# A Nanobody Against a Bacteroidota Inner Membrane Protein

The target is an inner membrane protein from Bacteroidota; the sequence shown may be only one domain of it.

Target sequence: MEDVIKYDFSFTASSLRRNDMVMVAKNLIGREKLNLEQELGRGKGATGKRILRECNKRIAKLTHEQIDLLIDGDLITQNHMAFLAICKLHSFIRDFVVDVVREKLLVYDYGLTEGEYISFYRRKAELHSEMESLKESTQRKIKQVTFKILEQAGLIDGVKTKVIQAQILDHKVCRTIVSDDKEWLKVFLLTDQDINSWTEY

Starting nanobody, with residues numbered sequentially along the chain: QVQLVESGGGLVQAGGSLRLSCAASGSTISAYQVGWYRQAPGKQRELVAAITSGGRTSYADSVKGRFTISRDNAKNTVYLQMNSLKPGDTAVYYCNLRGVIDGLAHFYWGQGTQVTVSS

Predicted complex (target, then binder):
Amino acid sequence: MEDVIKYDFSFTASSLRRNDMVMVAKNLIGREKLNLEQELGRGKGATGKRILRECNKRIAKLTHEQIDLLIDGDLITQNHMAFLAICKLHSFIRDFVVDVVREKLLVYDYGLTEGEYISFYRRKAELHSEMESLKESTQRKIKQVTFKILEQAGLIDGVKTKVIQAQILDHKVCRTIVSDDKEWLKVFLLTDQDINSWTEY
Amino acid sequence: QVQLVESGGGLVQAGGSLRLSCAASGSTISAYQVGWYRQAPGKQRELVAAITSGGRTSYADSVKGRFTISRDNAKNTVYLQMNSLKPGDTAVYYCNLRGVIDGLAHFYWGQGTQVTVSS
């Protein structure tokens, strides 16, 4: 029997969606009263429902304090909170970031390659039977959206160049993550030394 | 269907104390993150205190050391103990339950309870 958590690739229907995440979060806490399906779908109801469902699942993974930062943080903080939510919901993204991207940064290897993604994908496919039946078009979409999310979150400089970017987190972001679970700091490529220095507080 | 009823608000002198309650019906609260929010006239609704399903708490800087959030899963109730109240704490206080139950996202608000702190 497999002990691994099954991957859900519903993120391929959405990117980072910072603006949509902020809109949904503001509605959630009563600051705005909008027809979210209309606003998110730009008039296309089925599209709006799908986007709203994903945003709600992502936001449900954030603590109240993290939602507060998603709403009121600066642009970079908002992108970071949206990315944290994705990592909490979609373990495929978390695992790629922590096991591949972070490990490369830790040894000062800033050039992320498609070959490294493909190798990661193959290793995970051996452990995740849900990946065996995916069509090639779906596999290409997963790859495309994975890199797009990293670009939008600022972890790479672009989907073509893929230069890994060290992250500078607002101190409030770090504090809300430490009070939640400090291991989540790894998705922002922080070293074990940096992470341990926060727990001393 | 989950319903939330806040209670315990009222008029109190500065320096006084109140204990707010958020009683849930229609589902157990054990799986939910709970937040207390407040909204003063002309202000945006703001997070005051939060407690995770595992019991970890957090507080806004403006209330830290004065307010204590707690949960009693057996009574299906969340509390906000408010001590050393100041006129700036005057607001309508709302509880919010957020969580995932049986694969579904759940977001529930109470109708609010008024807290008025006189100088």

All structures and binding effects described here were computed, and none was measured in the laboratory.

## The edge of CDR2 and the H64 contact

The first mutant, S58N/Y59R, changed two neighboring CDR2 residues and is predicted to be neutral. S58 had made only slight contact with the target's E65, while N58 hydrogen-bonded to it and packed against it. Neither Y59 nor R59 held a steady contact with the target. The modelled gain at E65 was probably too small to matter, as one polar side chain had replaced another. The starting design remained the best design so far.

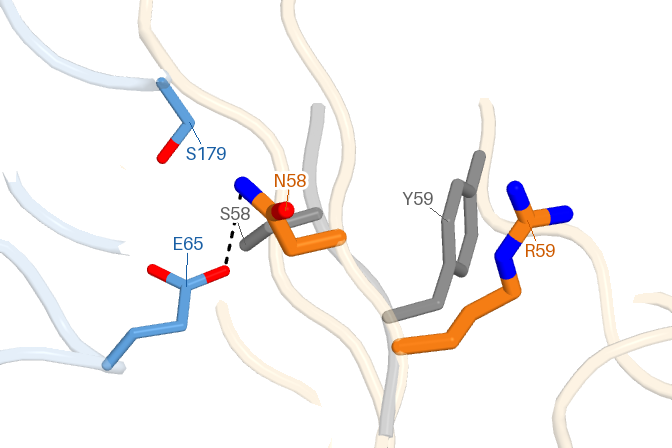
Close-up of S58N/Y59R, with the old side chains in gray, the new ones in orange and the target's E65 and S179 in blue. These views use one predicted model apiece and draw its polar contacts as dashes; the description keeps to bonds found in a majority of the models.

The next mutant carried G35S, in CDR1, and is expected to hurt binding. The backbone of G35 had hydrogen-bonded to the target's H64; S35 kept only a slight contact there. Nearby, the binder's Y37 lost both its hydrogen bond to H64 and its packing against it, although Q33 moved in against the same histidine. Even a small added side chain may crowd this spot. The replacement was not kept.

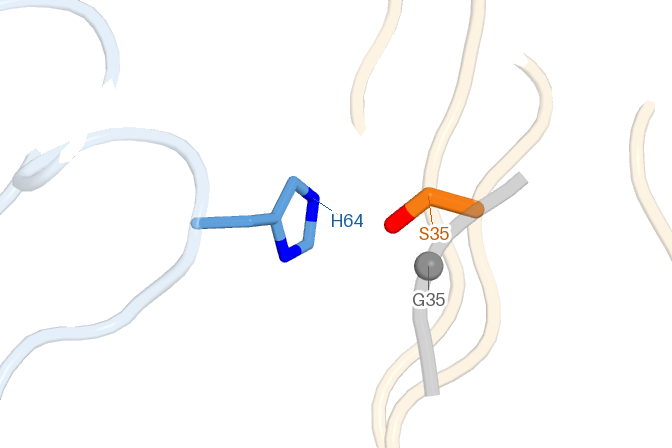
Close-up of G35S beside the target's H64.

G35N placed a larger, polar side chain at the same position, and it too is predicted to be deleterious. N35 packed against the target's H64, but the backbone hydrogen bond was gone. Farther away, the binder's R56 lost its packing against the target's D180 and its hydrogen bond to that residue's backbone. Size is again a plausible reason: the asparagine gained a contact of its own while others slipped. G35 stayed.

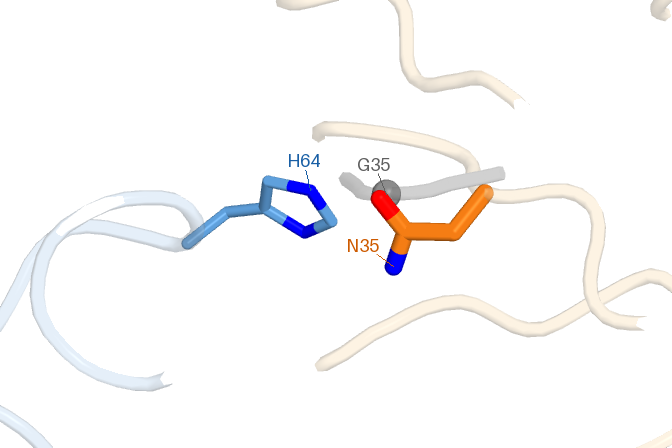
Close-up of G35N beside the target's H64.

S58P/N96Y joined a CDR2 replacement to one in CDR3, and the pair is predicted to be neutral. P58 packed against the target's E65. N96 had packed against H64; Y96 did so too and added a hydrogen bond. In exchange, G35 lost its backbone hydrogen bond to H64, and L47 no longer packed against E65. These gains and losses may simply have offset each other, and the pair does not show what either replacement does alone. The starting design still stood as the best so far.

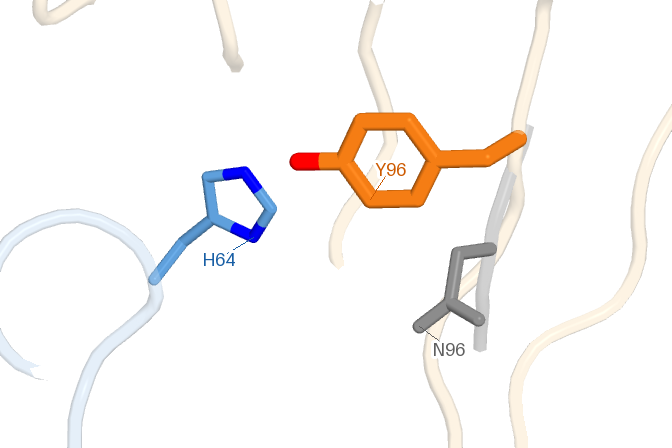
Close-up of N96Y beside the target's H64.

## The far end of CDR3

H106A, near the end of CDR3, is predicted to be beneficial. Neither H106 nor A106 had a steady contact with the target, so the residue's own surroundings do not explain the result. Elsewhere, the binder's D61 formed salt bridges with the target's K172 and R175, while R56 lost its salt bridge with D180. Whether those shifts caused the improvement is unclear. H106A was carried forward in the new best design so far.

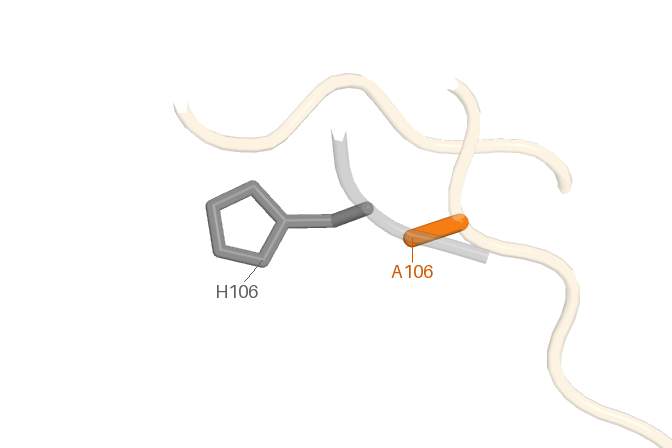
Close-up of H106A, with no target residue close enough to be drawn.

L104K, two residues earlier in the loop, is expected to hurt. L104 had packed against the target's N56, whereas K104 found no steady partner. The D61 salt bridges with K172 and R175 disappeared as well, though F107 gained packing against A60. A likely reason is that a charged side chain replaced a nonpolar one without finding an opposite charge. L104 was retained.

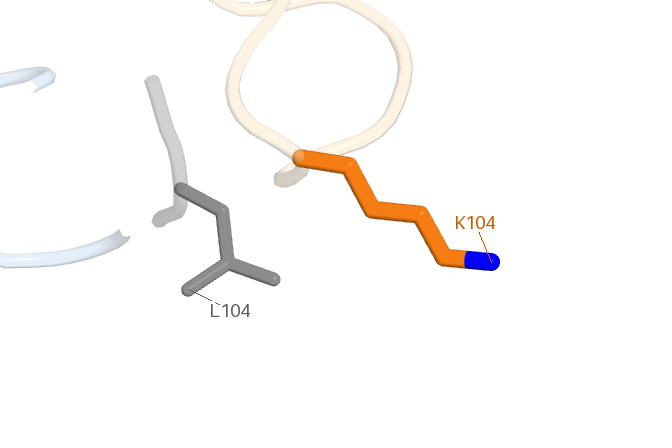
Close-up of L104K, with the old binder laid onto the new pose and no target residue close enough to be drawn.

L104Y/A105N changed two adjacent CDR3 residues and is predicted to be deleterious. Y104 left N56 for the target's R53, packing against it and hydrogen-bonding to it. A105 had made a backbone hydrogen bond to N56; N105 instead used its side chain to bond to the backbone of N56, and kept the packing against A60. R56 lost its hydrogen bond to the backbone of D180. The new contacts look reasonable, so they do not explain the poorer result, and the two replacements cannot be separated. Neither was kept.

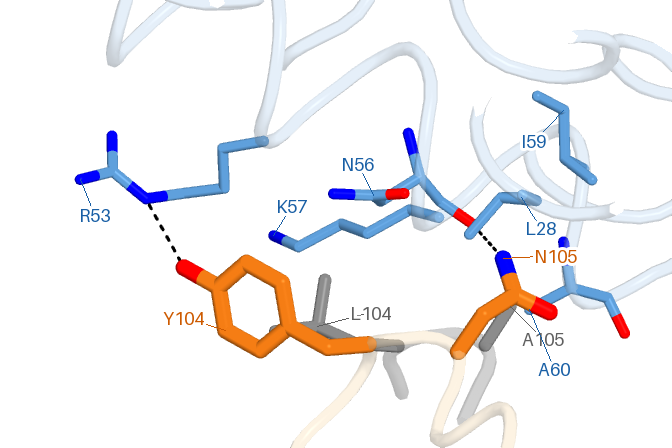
Close-up of L104Y/A105N near the target's R53, N56 and A60.

## CDR2, CDR1 and CDR3 around the target's helices

A50G/A105L paired a CDR2 replacement with one in CDR3, and it is expected to hurt binding badly. A50 had packed against the target's H64, and A105 had held N56 and A60. The mutant's modelled pose was too uncertain for its new contacts to be read. Losing a methyl group at 50 or adding bulk at 105 could each be at fault. The best design so far was unchanged.

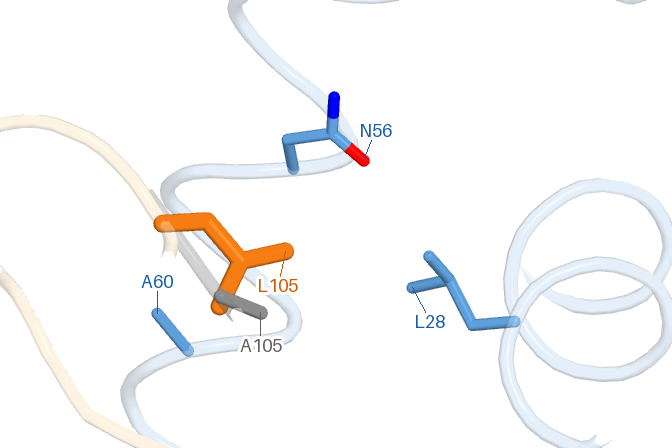
Close-up of A105L near the target's L28, N56 and A60.

G35P/R56L is also predicted to be strongly deleterious. The R56 side chain had hydrogen-bonded to the backbones of the target's S179 and D180, and G35 had lain lightly against H64. Again no reliable pose emerged. Leucine cannot make arginine's hydrogen bonds, which may account for part of the loss, but proline at 35 was changed at the same time. Both original residues stayed.

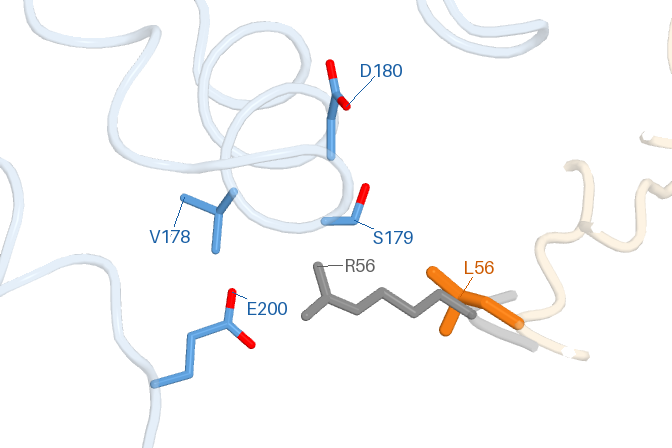
Close-up of R56L near the target's S179 and D180.

V100K, in CDR3, is predicted to be deleterious. V100 had packed against the target's A60. K100 still did, but its positive charge now lay close to that of the target's K61. Repulsion between the like charges is the probable reason. V100 was kept.

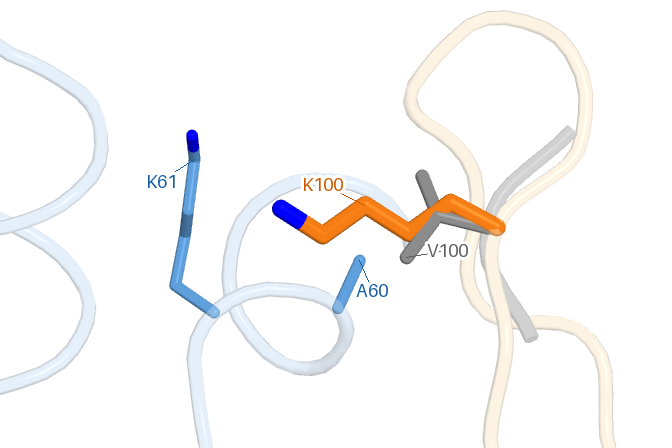
Close-up of V100K beside the target's A60 and K61.

## CDR1 and CDR2 beside H64 and E65

A50V/S58N is expected to hurt binding greatly. V50 packed against the target's H64 just as A50 had, while N58 kept only a slight contact with E65 where S58 had hydrogen-bonded. CDR1's Q33 lost its packing against T63 and its hydrogen bond to the backbone of H64, and Y37 pulled away from I29. The extra bulk of valine may have disturbed this region, though the pair does not prove it. Neither replacement was carried forward.

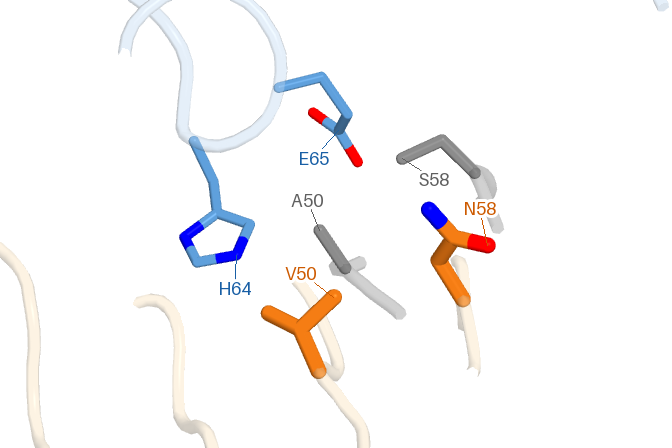
Close-up of A50V/S58N beside the target's H64 and E65.

G35I returned to CDR1 alone and is predicted to be deleterious. I35 packed against the target's H64 more fully than G35 had. However, Y37 lost its hydrogen bond to H64, and Q33 lost its packing against T63, trading its bond to the H64 backbone for one to the side chain. As with serine and asparagine, added size is the likely problem. The glycine remained.

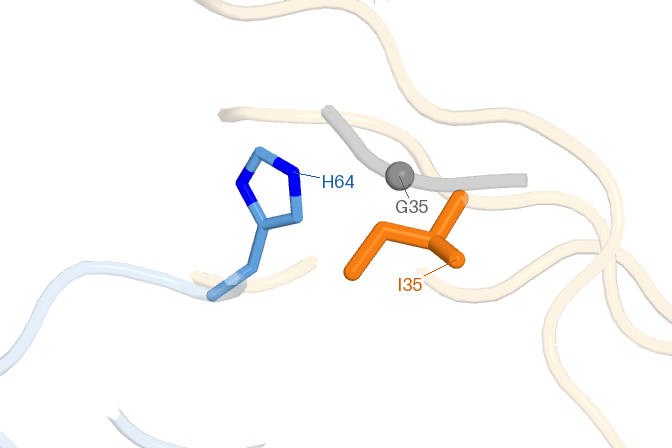
Close-up of G35I beside the target's H64.

Q33N shortened a CDR1 side chain by one carbon and is expected to hurt. Q33 had packed against the target's T63 and hydrogen-bonded to the backbone of H64; N33 only grazed both residues. The D61 salt bridges with K172 and R175 were lost too. The shorter side chain probably could not reach as well. Q33 was kept at this stage.

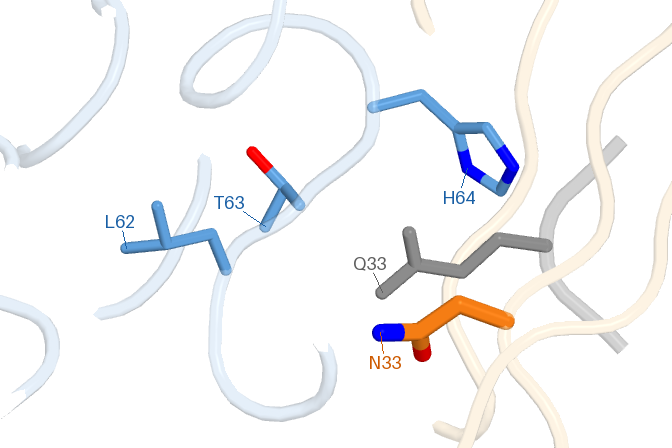
Close-up of Q33N near the target's L62, T63 and H64.

S58L/A105M is predicted to be strongly deleterious. L58 gave up the hydrogen bond S58 had made to the target's E65. M105 kept the backbone hydrogen bond to N56 and the packing against A60, and added I59. Q33 lost its contacts with T63 and H64. A nonpolar leucine is a poor partner for charged E65, but the size of the loss cannot be assigned to either replacement. The best design so far did not change.

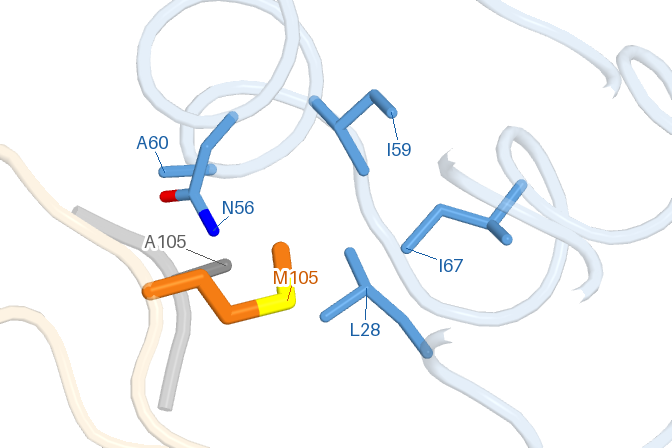
Close-up of A105M near the target's N56, I59 and A60.

## CDR3 against the nonpolar surface

F107W is expected to hurt. W107 kept F107's packing against the target's L28 and added I67. Meanwhile, R56 lost its hydrogen bond to the backbone of D180, and A105 lost its backbone hydrogen bond to N56. The larger aromatic ring may have displaced its neighbors. F107 was retained.

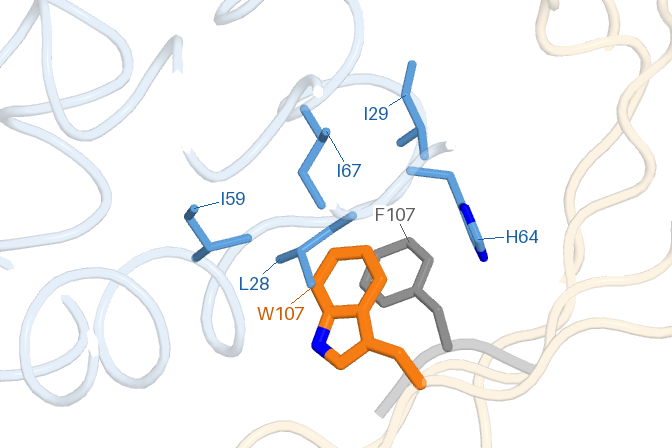
Close-up of F107W near the target's L28 and I67.

R98M is predicted to be beneficial. R98 had hydrogen-bonded to the backbones of the target's A60 and L62 and packed against H64. M98 gave up those bonds and packed against A60, H64 and I67. Q33 gained a hydrogen bond to the backbone of L62, while D61 lost its salt bridge with R175. The nonpolar side chain probably suits A60 and I67 better than a charged one. R98M joined H106A in the new best design so far.

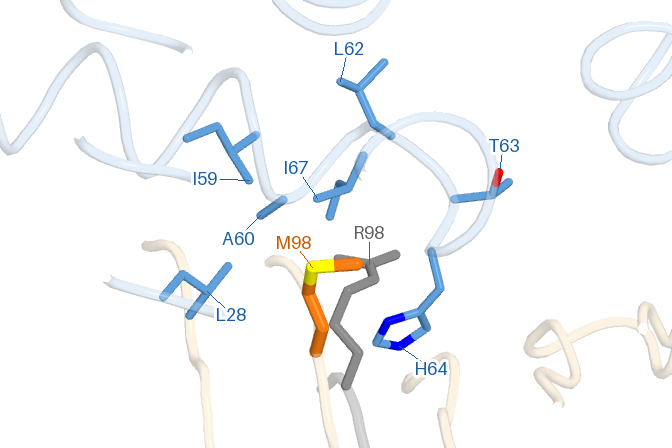
Close-up of R98M near the target's A60, H64 and I67.

## CDR1, CDR3 and the edge of CDR2

Q33N/A105P brought back one earlier replacement alongside a new one, and the pair is predicted to be beneficial. N33 again made only slight contact with the target's L62, T63 and H64, where Q33 had held all three. P105 kept A105's packing against N56 and added K57. N96 gained a hydrogen bond to H64, and M98 reached T63, while Y37 lost its hydrogen bond to H64. Since Q33N alone had been unfavorable before R98M was present, proline is the likelier contributor, perhaps because it adds nonpolar surface while staying compact. The pair does not settle the matter. Both replacements were carried forward.

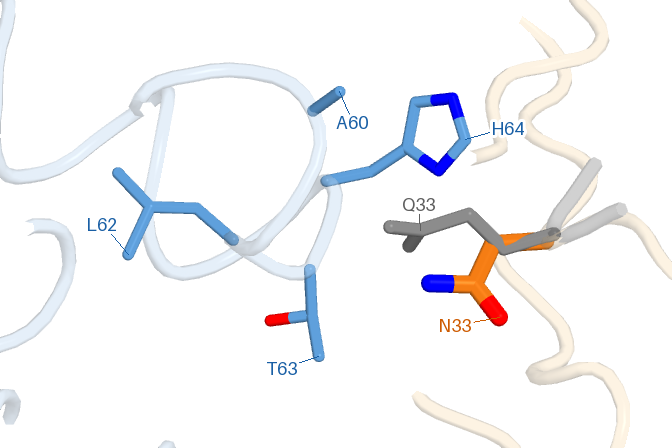
Close-up of Q33N near the target's L62, T63 and H64.

S58N, now tested alone, is predicted to be neutral. S58 had both hydrogen-bonded to the target's E65 and packed against it; N58 kept only the packing. Two small polar side chains seem to serve about equally well here. S58 stayed.

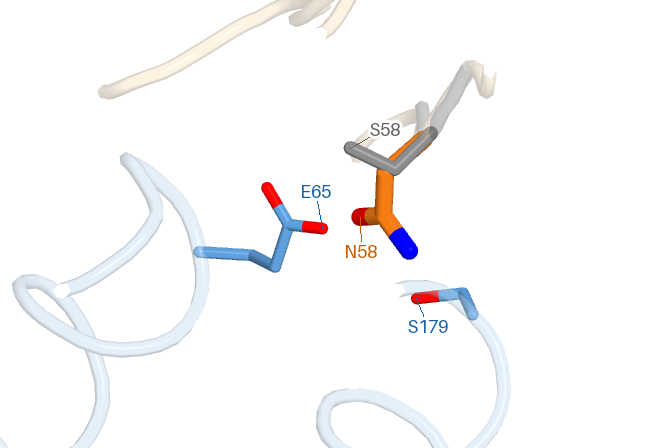
Close-up of S58N near the target's E65 and S179.

The overall best design therefore carried Q33N, R98M, A105P and H106A, and its binding is predicted to be far better than that of the starting nanobody.

Final nanobody: QVQLVESGGGLVQAGGSLRLSCAASGSTISAYNVGWYRQAPGKQRELVAAITSGGRTSYADSVKGRFTISRDNAKNTVYLQMNSLKPGDTAVYYCNLMGVIDGLPAFYWGQGTQVTVSS

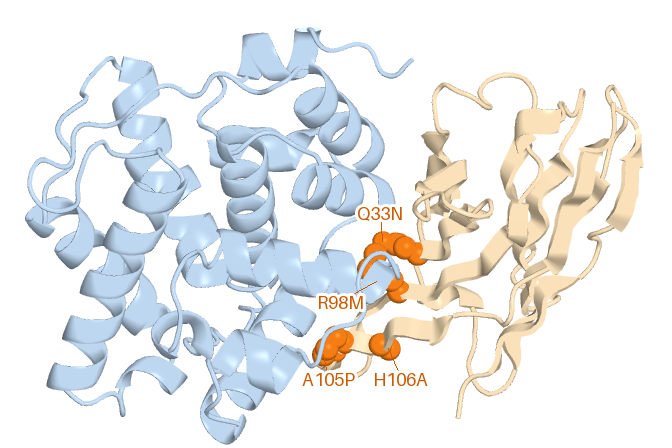
The whole final complex, with the target in pale blue, the binder in pale orange and the side chains that differ from the start as orange spheres.

## What this target wants from a binder

The predictions favor a nonpolar CDR3 surface against the target's helices. Methionine at 98 suits A60, H64 and I67. Valine at 100 sits against A60 and K61, where a positive charge should be avoided. Phenylalanine at 107 covers L28, N56, I59 and A60, and tryptophan was no improvement. Leucine at 104 is preferred to lysine; tyrosine was tried there only alongside a second change.

Around H64, glycine at 35 is the clearest preference: serine, asparagine and isoleucine were each unfavorable alone, and proline failed in a pair. Alanine at 50 also looks best, although glycine and valine were tested only in pairs. Position 58, facing E65, tolerates serine or asparagine; leucine was tried only in an unfavorable pair.

Arginine at 56 fits the S179 and D180 region, with its positive charge near an acidic residue, but its one replacement was also paired. Proline at 105 is promising beside N56 and K57, while asparagine, leucine and methionine appeared there only in unfavorable pairs. Asparagine at 33 is acceptable in the final combination, yet hurt in an earlier one. Alanine at 106 is favored for reasons the contacts do not reveal.